Designing a minibinder against mRNA-decapping enzyme subunit 1

The binder covers a surface made of the target's N-terminal helix, the loops next to it and a small part of its strands. The target, from Mucorales, is mRNA-decapping enzyme subunit 1, or possibly one domain of it. All structures here are models, and every gain or loss in binding is computed rather than measured.

Target sequence: MDLVARKKLNLEVLKRHDPNISDILDQSAHAVVYKFDTEKTSWEKLGYEGVIFLTQGKNAPYFGLYVLNRLSIENFSLHLTDFEEINLTDEFIIYQTSEGVANALWLYEKKDRERILAKILK

Starting binder sequence: GLTEEEYEKVFKRIMKDVDAFLERYVKDPAKRERIKKAVRKLLRSLGKDPSEIDLINLAYNKVQLEIQ

The predicted pose of the binder on its target:
């Protein structure tokens, strides 16, 4: 199966989750999603791990991050309009939700961290 | 790419993990078998050219597509 067919499969899956998705702009092979627990003052896994995609949509919201979960049938999604700040700190892509909660994405591939963050900030 | 030996080990591991995943989330045995056949066919069509992580990710993406 060639790269075009692989992209088509991935795009088809993403469109089942969000029909607004029209293209894949970037990806990384494995990401882990965390939430900061203020009572324990530590990062705790949210239960989403898998391939992460940076997506483009047909309509607003135009851009998103999607983790196709290997741990359960529930996937993680985030639109780029849903957070206030995003930074790379200590190997984590850290962002705050509109509700003020800090979350983090950990990408297994070090080279992907800065590349994907740069695309998010554009 | 993978060697033939590496590919067969990865194939067996993926099918075992997919089987366990489907038993947790798909109650109909006939549907589980249909999905496993579709994943098997996908992995054989991909062959040993993809990396291990690419095979794993594509297999689970196929599972998610077929569960619906």

The binder has three helices. The first rests on the target's S72–I73 loop, and the second meets target M1 and R6. The third runs from target A29 past N10 and N69 to R16. Each trial alters the current lead, initially this starting design, and is compared with it. Substitutions always refer to the binder.

The first trial is F21→L + Q68→F. F21, in the first helix, packs on target S72 and I73, while the terminal Q68 lies against target R16. The pair is computed to be unfavorable. L21 keeps S72 but loses I73, and F68 only grazes R16. Leucine may be too small to span the loop, though this trial cannot apportion the loss.

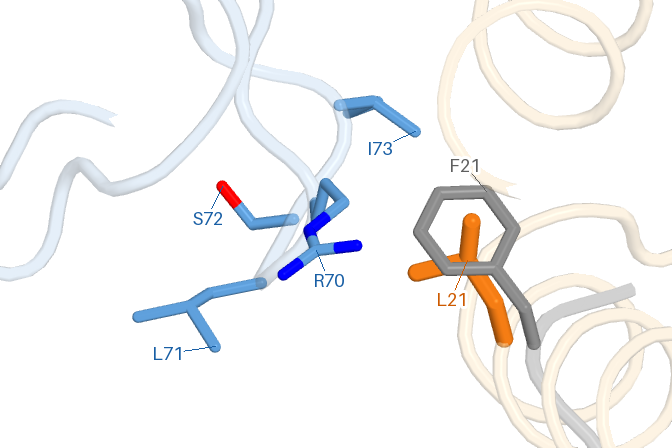
F21→L beside target R70 to I73, with the old side chain gray, the new one orange and target residues blue. Throughout, dashed lines are the polar contacts of just the one model drawn; only those that persist from model to model count as bonds in the text.

Next, L46→R replaces a second-helix leucine that contacts target M1 and R6. It is computed to be strongly unfavorable, and no reliable bound arrangement emerges. A positive charge beside R6 and the target's amino terminus is a plausible cause.

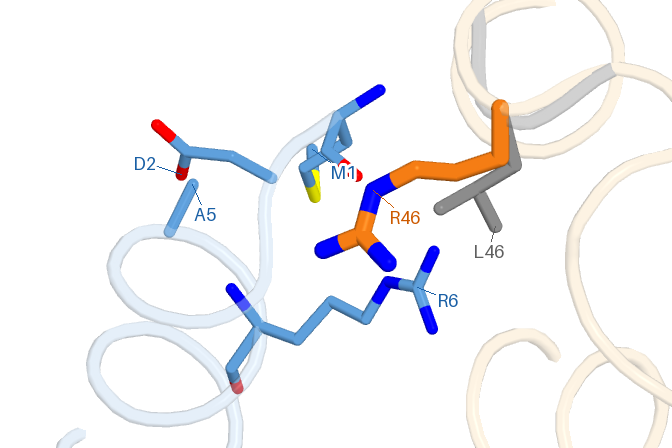
L46→R laid onto the earlier design's pose, near target M1, D2, A5 and R6.

L46→Y puts an aromatic ring at the same contact with M1 and R6. This substitution is computed to be unfavorable. Y46 keeps R6 and binder D54 gains a salt bridge to it, but binder residues 42, 45 and 46 all lose M1. The bulky ring probably displaces the target's first residue.

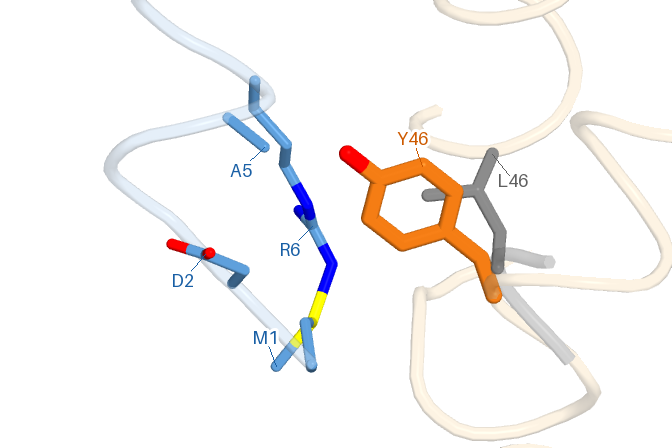
L46→Y with target M1, D2, A5 and R6.

In the third helix, L58 also leans on target R6, and the next trial is L58→I. The effect is computed to be unfavorable. I58 still meets R6 and the D54 salt bridge appears, but binder L46 loses R6 and S45 loses its backbone hydrogen bond to target M1. Branching closer to the backbone seems to disturb the neighboring packing.

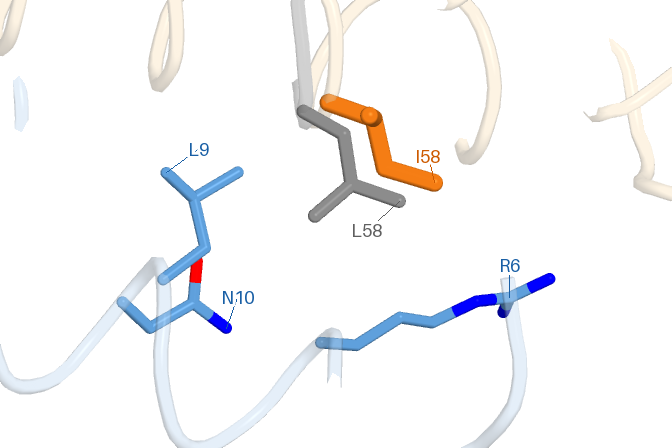
L58→I with target R6, L9 and N10.

N57→V alters a third-helix asparagine that hydrogen bonds to the backbone of target A29 and touches V51. It is computed to be highly unfavorable, leaving the binder's placement uncertain. Valine has no polar side-chain group, so the A29 backbone would presumably lose its partner.

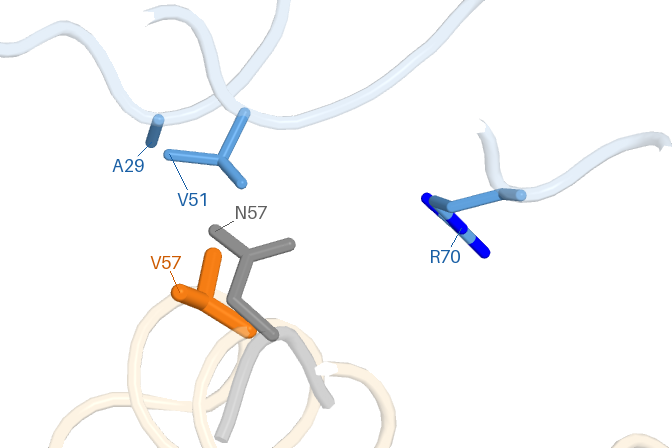
N57→V with target A29, V51 and R70.

The trial F21→Y + S45→L changes the ring on target S72 and I73, along with the second-helix serine whose backbone bonds to target M1. Together they are computed to be neutral and are not kept. Y21 gives up I73 but hydrogen bonds to the S72 backbone, and binder L42 picks up target L9. L45 retains the M1 bond, which needs no side-chain atom.

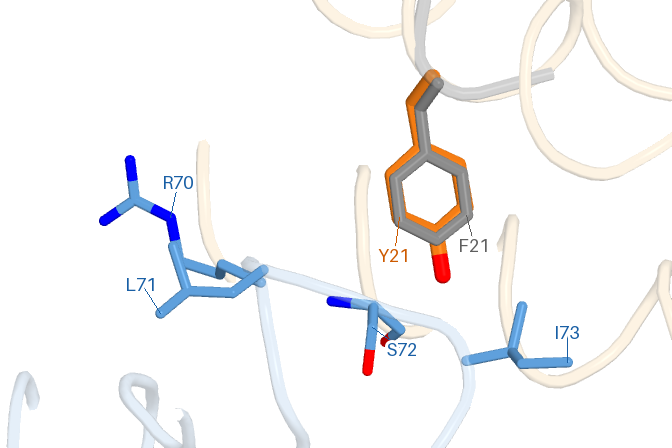
F21→Y beside target R70, L71, S72 and I73.

Y25→F + L46→V follows. Y25, in the first helix, covers target S72 and I73, and L46 touches M1 and R6. Binding is computed to be about the same, so the current lead stays. F25 makes both of the tyrosine's contacts, suggesting that the hydroxyl is dispensable. V46 holds only M1, and the S45 backbone bond is lost, at little apparent net cost.

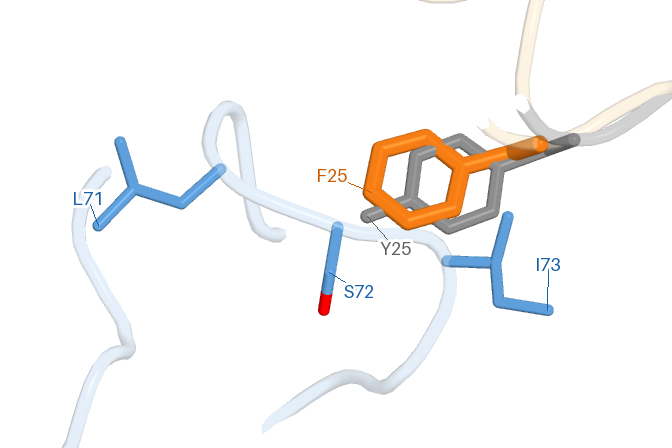
Y25→F beside target L71, S72 and I73.

Late in the third helix, L65 nestles against E12, V13 and R16 of the target helix. L65→I is computed to be very unfavorable, and the complex cannot be modelled with confidence. Since the two side chains are isomers, shape is the likely issue, perhaps together with isoleucine's weaker preference for helices.

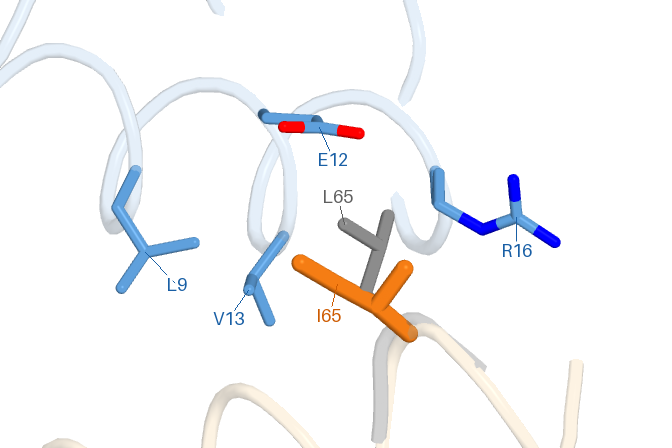
L65→I with target L9, E12, V13 and R16.

N57→L returns to the asparagine that meets the target's A29 backbone and V51. This too is computed to be strongly unfavorable, with no dependable pose. Leucine is close to asparagine in size and branching, which points to the missing amide as the problem.

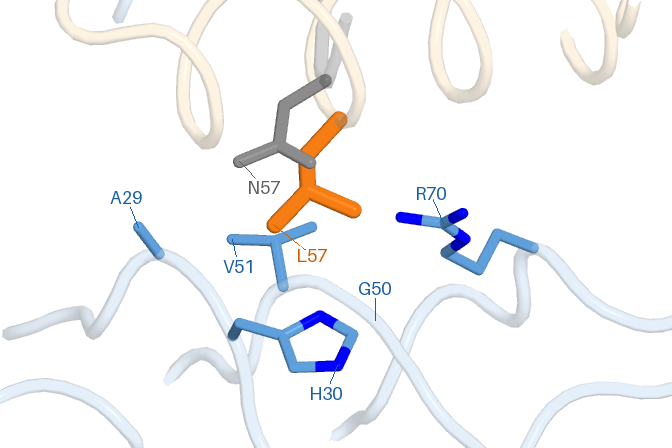
N57→L with target A29, H30, G50, V51 and R70.

Q68→F is now tried alone, replacing the glutamine against target R16. It is computed to be neutral and is set aside. F68 touches target H17, and its backbone hydrogen bonds to R16. The chain end appears tolerant, which makes F21→L the likelier source of the loss in the first trial.

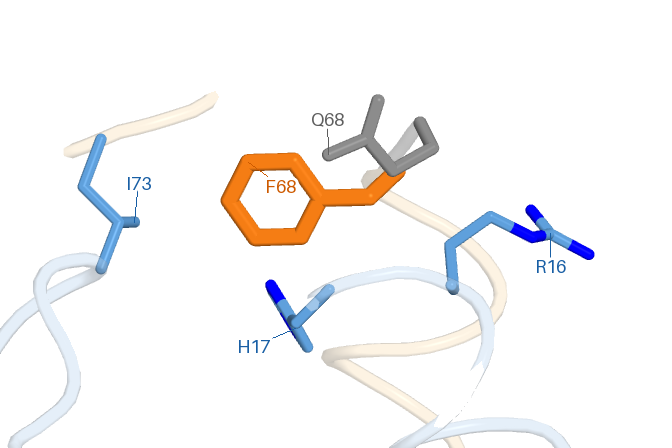
Q68→F with target R16, H17 and I73.

Y60→H changes a third-helix ring that rests on target R70. The substitution is computed to be favorable, and this design becomes the current lead. H60 keeps R70, packs on target N69 and hydrogen bonds to the N69 backbone. Binder N61 also gains target L68, and binder L42 gains target L9. The smaller ring, with its nitrogen near the helix, probably suits the loop's backbone better.

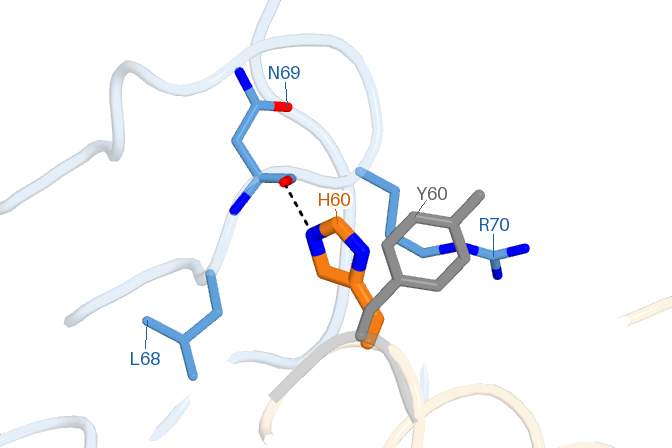
Y60→H with target L68, N69 and R70.

On this background, F21→M swaps the ring against target S72 and I73 for a flexible chain. The result is computed to be unfavorable. M21 merely brushes R70 and S72, and binder Y25 loses S72 as well. A broad, rigid side chain seems to help seat the first helix.

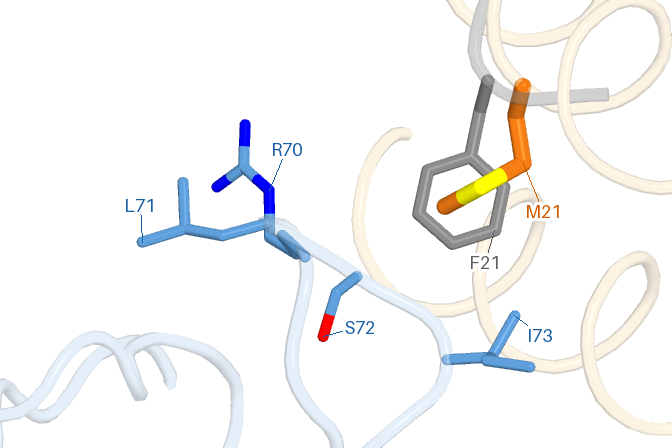
F21→M beside target R70, L71, S72 and I73.

The next trial is Q64→L + Q68→K. In the current lead, third-helix Q64 hydrogen bonds to target H17, N75 and the N69 backbone, while Q68 touches H17. The combination is computed to be favorable, and both substitutions are carried forward. L64 packs on target L68 and bonds to H17 through its backbone, and K68 lies along target R16 and H17. Nonpolar packing may repay the lost side-chain hydrogen bonds, but neither substitution can be credited separately.

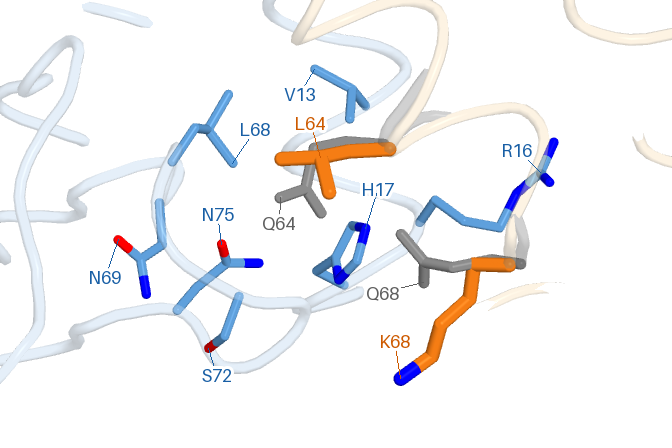
Q64→L + Q68→K with target V13, R16, H17, L68, N69, S72 and N75.

L64→N then places an amide where leucine meets target L68 and H17. It is computed to be markedly unfavorable. N64 makes only glancing contact with target V13, H17, N69 and N75, and binder L65 no longer packs on R16. Asparagine is probably too short to form glutamine's hydrogen bonds and too polar to pack as leucine does.

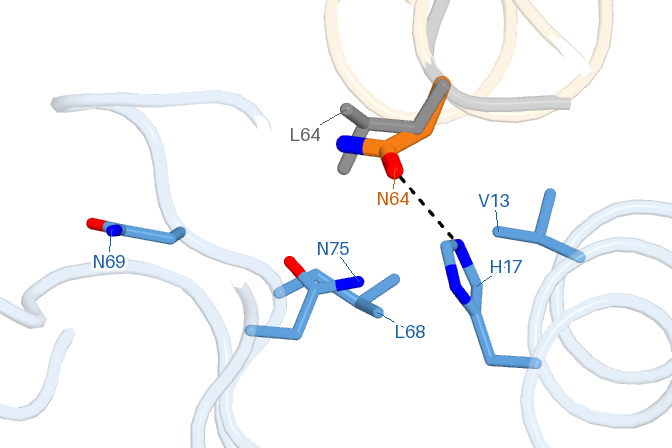
L64→N with target V13, H17, L68, N69 and N75.

L46→R + I67→L changes the leucine on target M1 and R6 and a third-helix isoleucine that scarcely reaches target I73. The pair is computed to be strongly unfavorable and yields no trustworthy complex. Arginine at 46 had this effect alone, so little is learned about position 67.

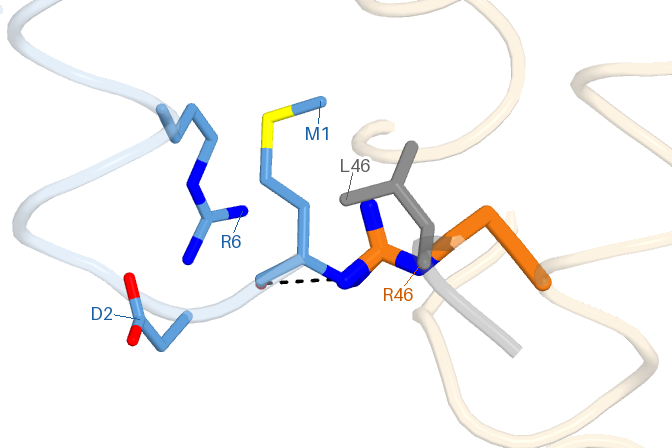
L46→R near target M1, D2 and R6.

In L46→Q + N61→Q, the same leucine on M1 and R6 changes along with third-helix N61, which hydrogen bonds to target N10 and touches target L68. This trial is computed to be highly unfavorable. Q61 keeps the N10 bond but loses L68. Q46 touches M1 and bonds to its backbone, yet leaves R6, while binder L42 and S45 lose their contacts. Either added polarity at 46 or added length at 61 could be responsible.

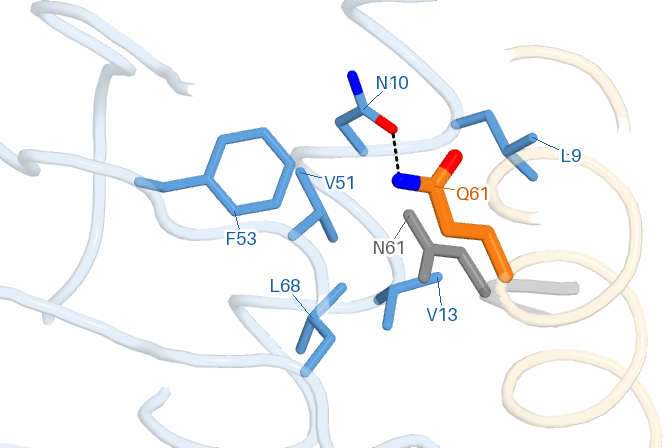
N61→Q with target L9, N10, V13, V51, F53 and L68.

Y25→L + L65→P replaces the ring on target S72 and I73 and the leucine against E12, V13 and R16, whose backbone also bonds to R16. The change is computed to be very unfavorable, with no convincing docked structure. Proline lacks the backbone NH that a helix needs and is the natural suspect, although the missing ring may contribute.

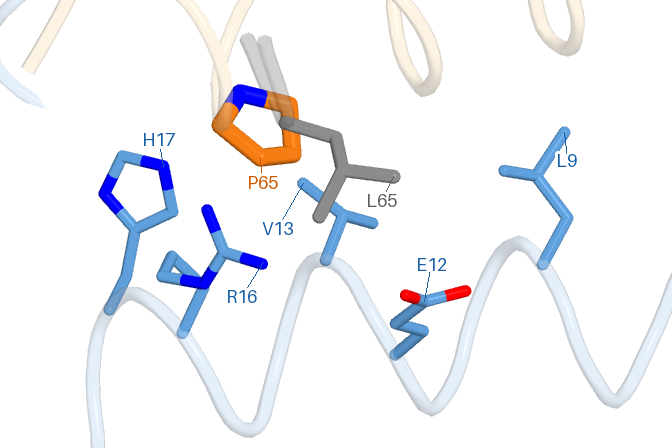
L65→P laid onto the earlier design's pose, near target L9, E12, V13, R16 and H17.

The best design overall carries Y60→H + Q64→L + Q68→K. Its predicted binding is far better than that of the starting design, and its interface is modelled with confidence.

Final binder sequence: GLTEEEYEKVFKRIMKDVDAFLERYVKDPAKRERIKKAVRKLLRSLGKDPSEIDLINLAHNKVLLEIK

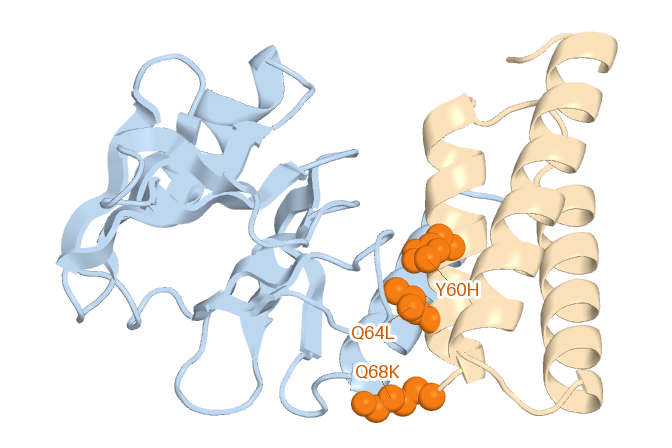
The final complex, with the target pale blue, the binder pale orange and side chains that differ from the start as orange spheres.

The predictions favor a third helix that matches polar groups to the target's backbone and leucines to its nonpolar patches. Binder N57 serves the A29 backbone, H60 the N69 backbone and N61 the N10 side chain. Binder L58 packs on target R6, L64 on target L68, and L65 on target E12, V13 and R16. Alongside these, the models favor aromatic rings at binder positions 21 and 25 over the target's S72–I73 loop, and a modest aliphatic side chain at 46 against target M1. Binder positions 45 and 68 look more permissive, with lysine at 68 in the best design. The predictions argue against nonpolar replacements at 57, isoleucine at 58 or 65, asparagine at 64, arginine or tyrosine at 46, loss of the ring at 21, and probably proline within the third helix.